Client: The target is an ArsR family transcriptional regulator from Gammaproteobacteria: MKNAKQSRCVIGIKGQSPDPDFPVDIWFDSLKSVANVLSKENQQLLKVIAEQQPQSVTELATLTGRAVSNVSRTLKTLDGLGIVRLVSSDYANTKKIELEYQKFLVLV

The starting binder is a nanobody, numbered sequentially along its chain: QVQLVESGGGLVQAGGSLRLSCAASGRALSDYEVGWFRQAPGKEREFVAAISRSGGSTYYADSVKGRFTISRDNAKNTVYLQMNSLKPEDTAVYYCAAIYPLKTPTASISRVYWGQGTQVTVSS

Backbone model:
């Protein structure tokens, strides 16, 4: 796991020329799709993960007032993108949530 | 969260062969497309070869076609680049990249993980 305090997720838009000073971690097809994934609601979700360190998807749903199914789908997307990591727990068949990035840099 | 480590680089005479390995940890490479890229001094990073998640499709730059072969061993979580008939112009730092495509009805997004690179030097 990278040191979260020094990690940033660099986001680029497909079609841009690569910048060797800012290697891109995630390529989106548009700024609109960036805004959809990093919506205000999802930014709040990430903040709650960072600050309250929930031990399960159910706890995160409770803390954010969102439906468990909605939070689960969002986390699956964020896990696929490497923004969070869902780690299976041997106990109670729950998934622990680890935040991989606290800062995002969007290159436009 | 995917960590990629390239190995197998070194110094080799023209006409020789090398086999590069890209070993992954953190996640199964079977969920990823994998590509090899290279960067020679003073040049931009260029595509070399790629392999689909299943291993059923492979793609090569024209400059290496017929000489290089990409393959994957999902049991070892490793992708290989067999480089034959090496030329001085193949001298470069070689990087592997793991690419996770995420498609929705309205968006196409790609997560990319890069290795640190391995040096290949081909002497005449």
């Amino acid at each position: 796991m990278k040191n979260a305090k020094q990690s940033r997720c660099v986001i680029g838009i497909k079609g841009q020329s690569p910048d060797p000073d800012f290697p891109v971690d995630i390529w989106f097809d548009s700024l609109k799709s960036v805004a959809n994934v990093l919506s205000k609601e999802n930014q709040q979700l990430l903040k709650v993960i960072a600050e309250q360190q929930p031990q399960s998807v159910t706890e995160l749903a409770t803390l954010t007032g969102r439906a468990v199914s909605n939070v689960s789908r969002t986390l699956k997307t964020l896990d696929g993108l490497g923004i969070v990591r869902l780690v299976s727990s041997d106990y109670a068949n729950t998934k622990k949530i680890e935040l991989e990035y606290q800062k995002f840099l969007v290159l436009v | 969260q995917v960590q990629l480590v390239e190995s197998g680089g070194g110094l080799v005479q023209a006409g020789g062969s090398l086999r590069l390995s890209c070993a992954a940890s953190g996640r199964a490479l079977s969920d990823y497309e994998v590509g090899w890229f290279r960067q020679a001094p003073g040049k931009e990073r260029e595509f070399v070869a790629a392999i689909s998640r299943s291993g059923g499709s492979t793609y090569y730059a024209d400059s290496v076609k017929g000489r290089f072969t990409i393959s994957r061993d999902n049991a070892k979580n490793t992708v290989y680049l067999q480089m034959n008939s090496l030329k001085p112009e193949d001298t470069a730092v070689y990087y592997c990249a793991a690419i996770y495509p995420l498609k929705t009805p309205t968006a196409s997004i790609s997560r990319v993980y890069w290795g640190q690179g391995t040096q290949v030097t081909v002497s005449s």

Where do they meet?

Consultant: The nanobody's CDR3 runs alongside the target strand around Trp27 and reaches the helix bearing Gly80 and Leu81, while CDR1 meets nearby Asp79. All structures and outcomes here come from computation, not measurement. Each design is compared with the reference, the best so far.

Client: What about asparagine in place of Ala107 with isoleucine in place of Val112, both in CDR3? Ala107 grazes the target's Asp29 and Ser33, and Val112 makes a backbone hydrogen bond with its Asp25.

Consultant: The pair is predicted to be deleterious, with no reliable binding pose. Both side chains grow, so crowding is possible, but this design cannot separate their effects.

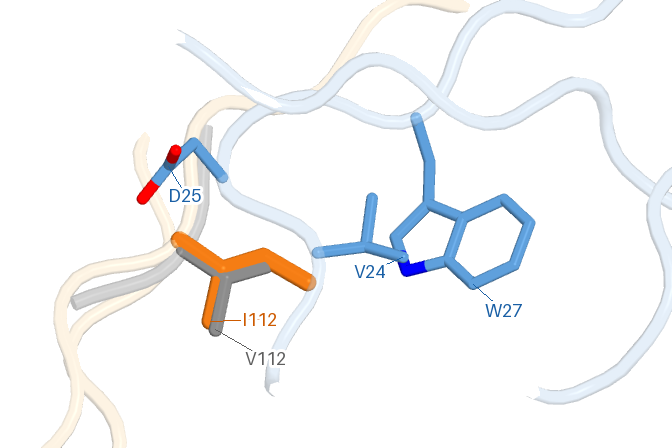
Isoleucine in place of Val112 near target Val24, Asp25 and Trp27, with the old side chain gray, the new orange and target residues blue. Here and below, any dashes link polar atoms that lie close in one sampled model; the text follows the consensus of the predictions, so the two can differ.

Client: And serine in place of Ala107, at that same light contact?

Consultant: This is predicted to be beneficial and becomes the reference. Serine still only brushes the target's Asp29 and Ser33, so the contacts leave the gain unexplained, though a small hydroxyl plausibly suits these polar neighbors.

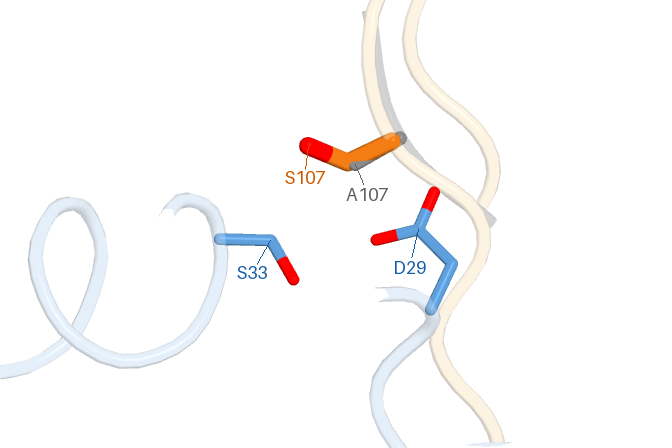
Serine in place of Ala107, beside target Asp29 and Ser33.

Client: Leu102 in CDR3 rests against the target's Leu81. What about phenylalanine in place of Leu102?

Consultant: It is predicted to be deleterious, and the pose becomes uncertain. Phenylalanine is also hydrophobic, but its broad, rigid ring may fit this helix surface less well.

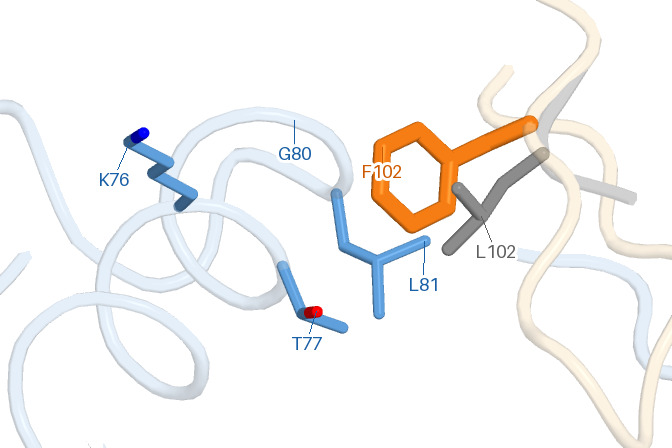
Phenylalanine in place of Leu102, near target Thr77, Gly80 and Leu81.

Client: How does serine in place of Gly56 fare? That CDR2 glycine has no consistent contact with the target.

Consultant: The substitution is predicted to be neutral, so the reference stands. Serine makes no lasting contact either, probably because it lies away from the interface.

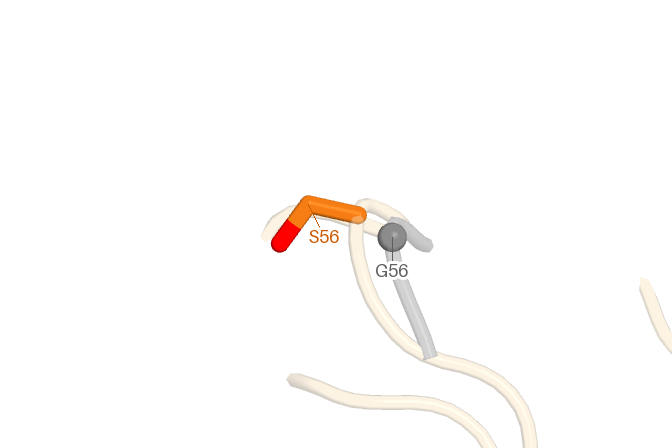
Serine in place of Gly56, with no target residue close enough to draw.

Client: Tyr113 in CDR3 just skims the target's Gly82. What about glycine in place of Tyr113?

Consultant: That is predicted to be strongly deleterious, leaving no dependable pose. So light a contact hardly explains it; the tyrosine may support the shape of CDR3.

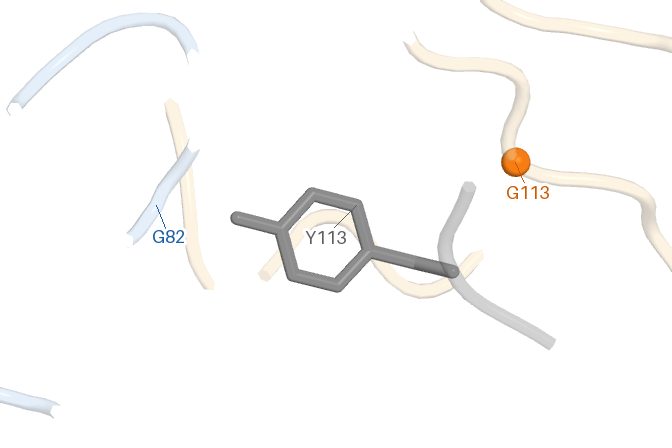
Glycine in place of Tyr113, near target Gly82.

Client: And isoleucine in place of Ser107, which lightly touches the target's Asp29 and Ser33?

Consultant: It is predicted to be highly deleterious, with no convincing placement of the binder. A branched hydrophobic group may be too large where alanine and serine fit.

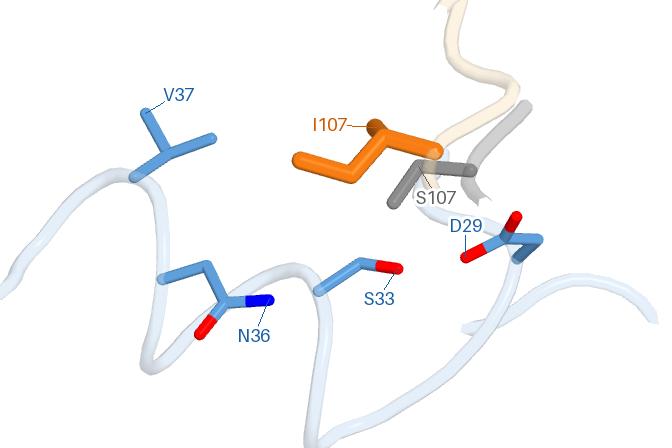
Isoleucine in place of Ser107, among target Asp29, Ser33, Asn36 and Val37.

Client: What about glutamate in place of Val112, whose backbone bonds to the target's Asp25?

Consultant: This design is predicted to be beneficial and is the new reference. Glutamate keeps the backbone bond and lies against the target's Trp27, while the binder's Ser107 gains a hydrogen bond to target Ser33. The longer side chain may cover the ring while leaving its charge in water.

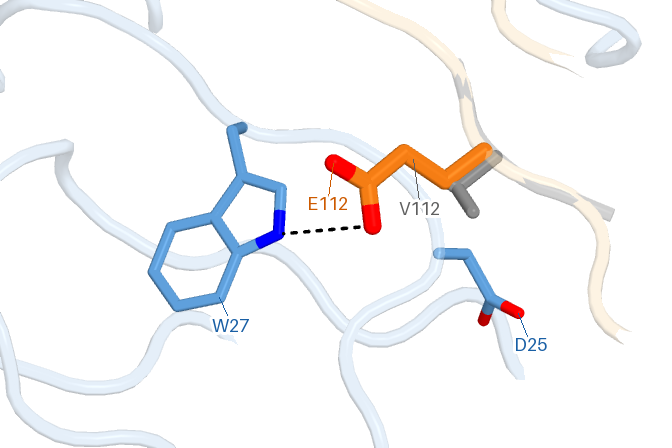
Glutamate in place of Val112, beside target Asp25 and Trp27.

Client: Arg111 in CDR3 forms a salt bridge with the target's Asp25, hydrogen bonds to its Tyr101 and Leu81 backbone, and packs against these and Ile26. What about tryptophan in place of Arg111?

Consultant: The substitution is predicted to be severely deleterious, and no trustworthy pose emerges. Tryptophan lacks the positive charge and flexible reach that probably let arginine join those partners.

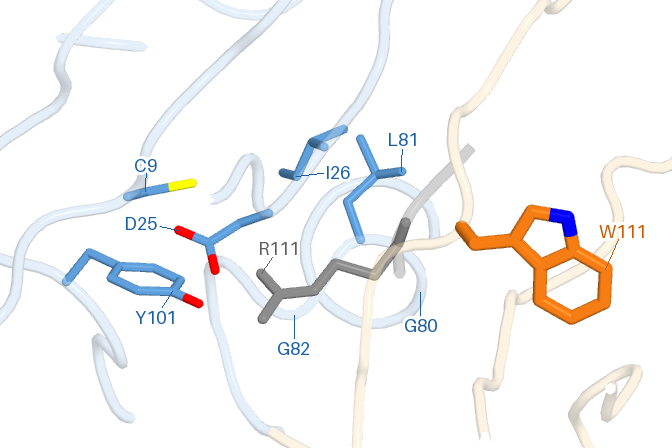
Tryptophan in place of Arg111, overlaid on the earlier pose near target Asp25, Ile26, Leu81 and Tyr101.

Client: Take threonine in place of Arg27 in CDR1, with serine in place of Leu102. Arg27 makes a salt bridge with the target's Asp79 and bonds to the backbone of its Asp79 and Val84; Leu102 leans on its Leu81.

Consultant: Together they are predicted to be strongly deleterious, without a well-defined pose. Losing either the charge pair or the hydrophobic contact could be responsible.

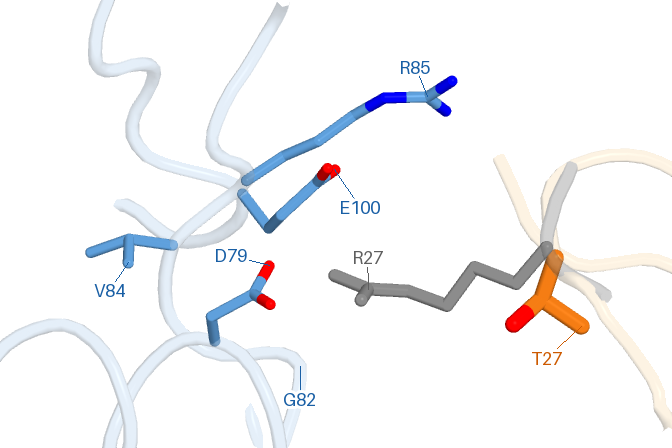
Threonine in place of Arg27, overlaid on the earlier pose near target Asp79, Val84 and Arg85.

Client: What about glutamine in place of Ser108? This CDR3 serine bonds through its backbone to the target's Lys14 and Asp29, packs against Asp29, and offers Lys14 its hydroxyl.

Consultant: That is predicted to be neutral, and serine stays. Glutamine loses the side-chain bond and the packing but retains the backbone bonds, which suggests the main chain matters most here.

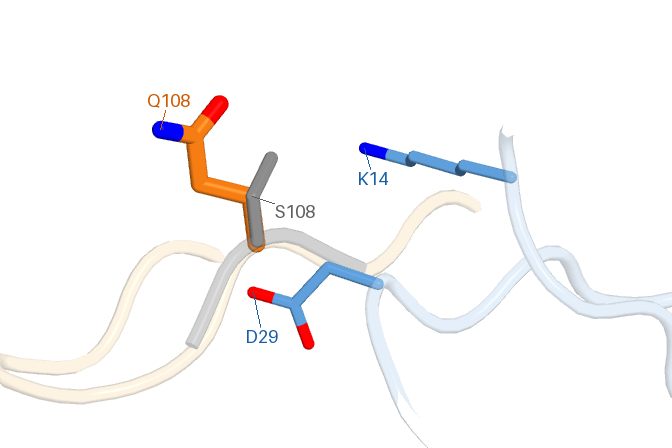
Glutamine in place of Ser108, beside target Lys14 and Asp29.

Client: And serine in place of Ile109, the CDR3 residue nestled against the target's Phe28 and Leu81?

Consultant: It is predicted to be highly deleterious, with the pose left unresolved. A small polar side chain probably leaves that hydrophobic patch unfilled.

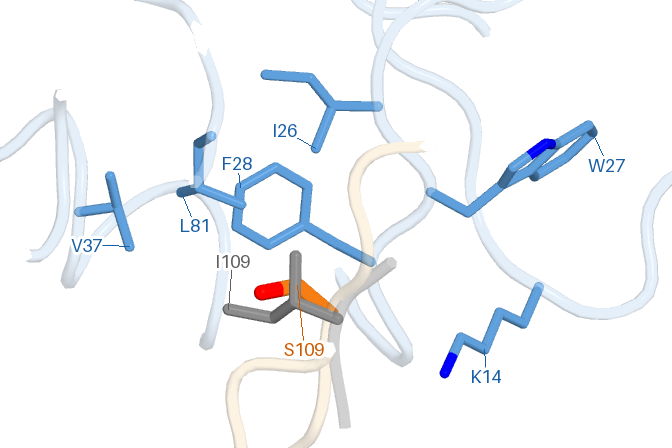
Serine in place of Ile109, near target Phe28, Val37 and Leu81.

Client: What about serine in place of Gly26 with proline in place of Arg111? The backbone of Gly26, in CDR1, bonds to the target's Arg85, and Arg111 engages its Asp25, Ile26, Leu81 and Tyr101.

Consultant: The combination is predicted to be severely deleterious, with no credible pose. Proline removes arginine's charge and may distort the backbone pairing on either side, though serine's share is unknown.

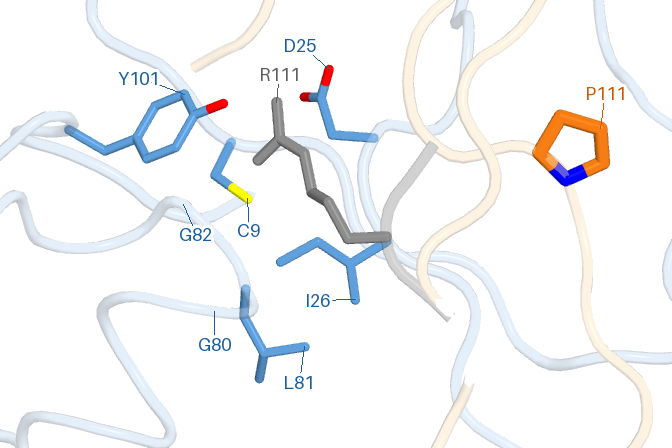
Proline in place of Arg111, overlaid on the earlier pose near target Asp25, Ile26, Leu81 and Tyr101.

Client: And asparagine in place of Tyr100 with tryptophan in place of Arg111? Tyr100, in CDR3, covers the target's Gly80, while Arg111 has that same network around Asp25.

Consultant: This too is predicted to be strongly deleterious and yields no reliable pose. Tryptophan alone does similar harm, so we learn little about Tyr100.

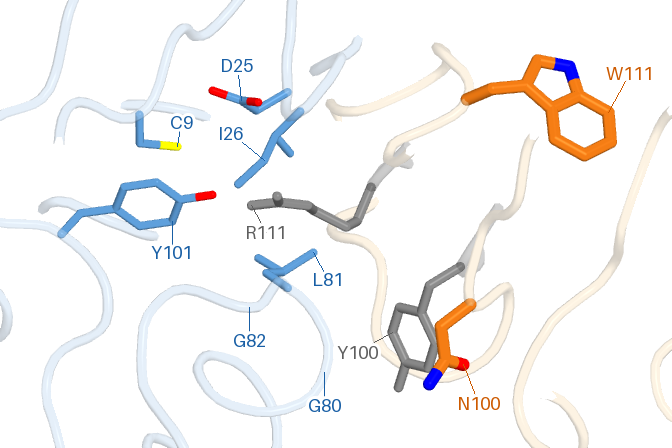
Tryptophan in place of Arg111 and asparagine in place of Tyr100, overlaid on the earlier pose near target Asp25, Gly80 and Leu81.

Client: Ser107 now hydrogen bonds to the target's Ser33. What about valine in place of Ser107?

Consultant: Valine is predicted to be highly deleterious, leaving the binder's position in doubt. It has no hydroxyl, but neither does the original alanine, so its branched bulk is the likelier problem.

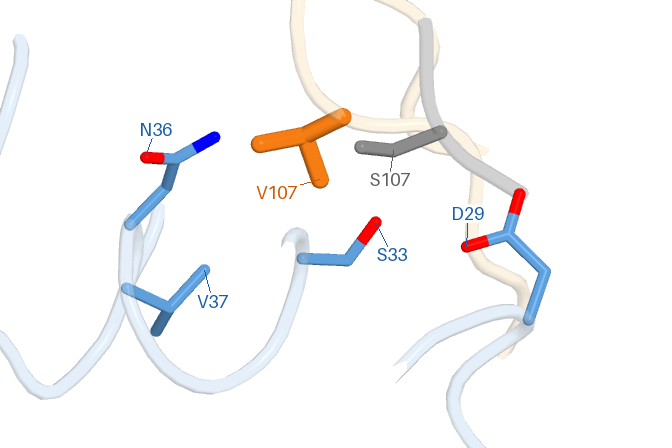
Valine in place of Ser107, among target Asp29, Ser33, Asn36 and Val37.

Client: And asparagine in place of Ser107, at that same bond to target Ser33?

Consultant: It is also predicted to be strongly deleterious, again without a dependable pose. Asparagine can hydrogen bond, so polarity seems insufficient: everything tried here that is larger than serine fares poorly.

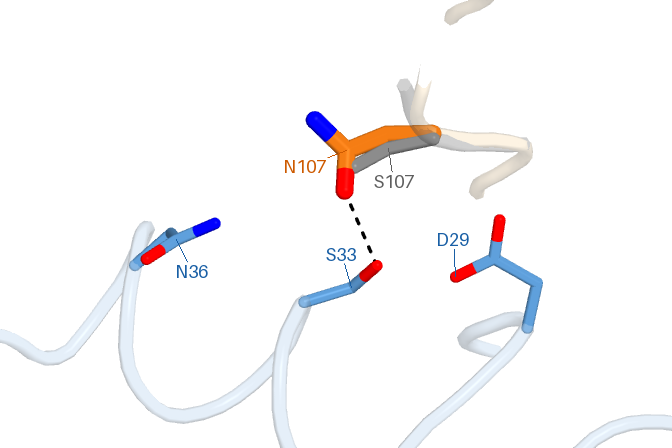
Asparagine in place of Ser107, near target Asp29, Ser33 and Asn36.

Client: What about phenylalanine in place of Tyr113, which now grazes the target's Leu81 and Gly82?

Consultant: That is predicted to be severely deleterious, with no settled pose. Only the hydroxyl is removed, so the ring alone appears inadequate, although the contacts with the target do not reveal why.

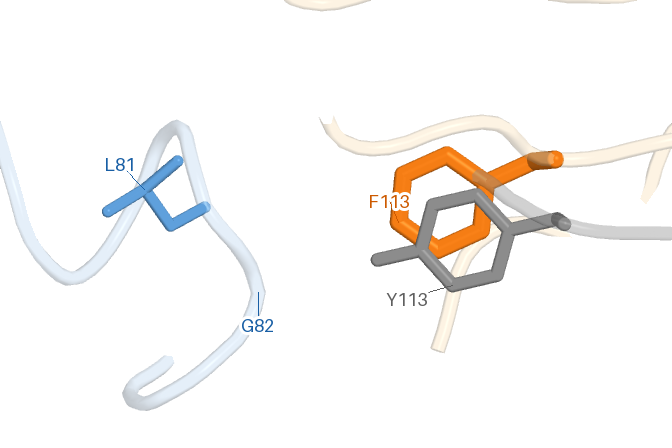
Phenylalanine in place of Tyr113, beside target Leu81 and Gly82.

Client: And isoleucine in place of Glu112, which pairs with the backbone of the target's Asp25 and lies against its Trp27?

Consultant: The substitution is predicted to be strongly deleterious. Both contacts persist, but the binder's Ser107 loses its bond to target Ser33. That hardly explains so large a drop; this spot may prefer glutamate's polar tip to branched valine or isoleucine.

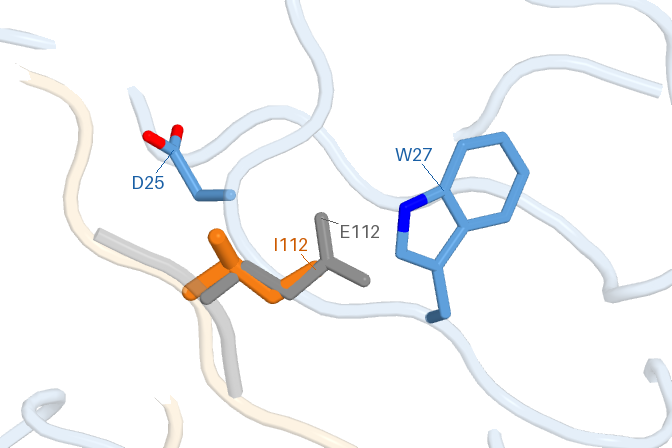
Isoleucine in place of Glu112, beside target Asp25 and Trp27.

Client: What about aspartate in place of Glu33 with methionine in place of Ile109? Glu33, in CDR1, makes no consistent contact, and Ile109 sits against the target's Phe28 and Leu81.

Consultant: The pair is predicted to be beneficial and becomes the reference. Asp33 stays out of contact, while Met109 keeps both partners and reaches the target's Val37. The binder's Leu102 gains packing against target Thr77, and its Thr106 backbone bonds to target Ser33. Its Ser107 now bonds to the Ser33 backbone instead, and its Ser108 loses the backbone bond to target Lys14. Flexible methionine may fill the patch better, but neither substitution is tested alone.

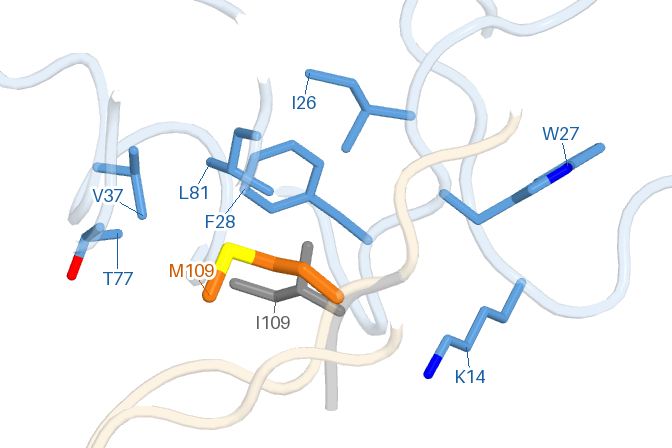
Methionine in place of Ile109, near target Phe28, Val37 and Leu81.

Client: How about glutamine in place of Gly26, tyrosine in place of Lys103 and threonine in place of Ser110? Gly26's backbone bonds to the target's Arg85. In CDR3, Lys103 has no lasting contact, and Ser110 pairs with the backbone of target Trp27.

Consultant: This design is predicted to be beneficial, and all three carry forward. Gln26 hydrogen bonds to and packs against the target's Arg85, Tyr103 makes no consistent contact, and Thr110 preserves the backbone pairing. The binder's Ser107 loses its bond to the target's Ser33 backbone. Glutamine's reach or threonine's preference for strands could help, but the credit cannot be divided.

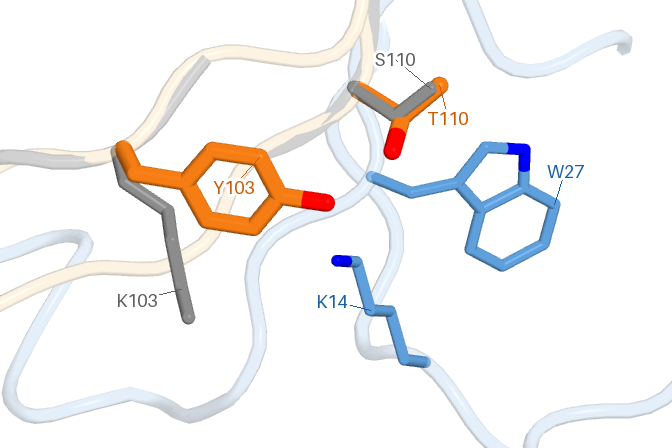
Threonine in place of Ser110 and tyrosine in place of Lys103, with target Lys14 and Trp27.

Client: Which design is best overall?

Consultant: That last one, predicted to be far better than the start, with a confidently modelled interface. It carries Gln26, Asp33, Tyr103, Ser107, Met109, Thr110 and Glu112: QVQLVESGGGLVQAGGSLRLSCAASQRALSDYDVGWFRQAPGKEREFVAAISRSGGSTYYADSVKGRFTISRDNAKNTVYLQMNSLKPEDTAVYYCAAIYPLYTPTSSMTREYWGQGTQVTVSS

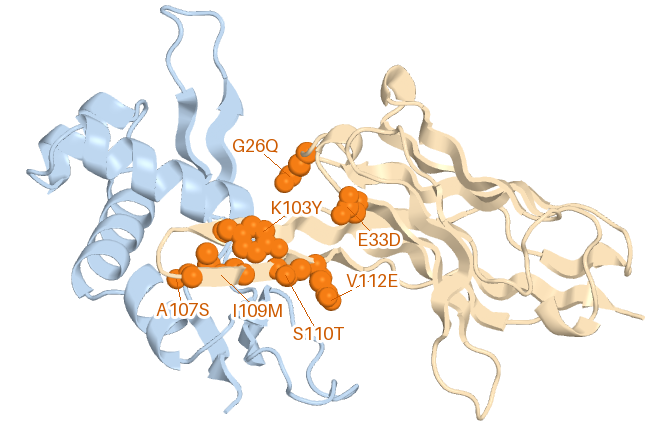
The final complex, with the target pale blue, the binder pale orange and side chains that differ from the start as orange spheres.

Client: So what does this target want from a binder?

Consultant: The predictions favor a CDR3 whose backbone at 108, 110 and 112 pairs with the target's Asp29, Trp27 and Asp25. Along it, they favor small serine at 107, hydrophobic methionine or isoleucine at 109 against target Phe28 and Leu81, arginine at 111 for target Asp25, and glutamate at 112 against target Trp27. The binder's Leu102 and Tyr113 appear worth keeping. Its Arg27, Tyr100 and Gln26 meet the target's Asp79, Gly80 and Arg85 respectively, though their individual importance is untested.

In the binder, the predictions argue against anything larger than serine at 107, phenylalanine at 102, a small polar residue at 109, isoleucine at 112, and giving up Arg111 or the hydroxyl of Tyr113.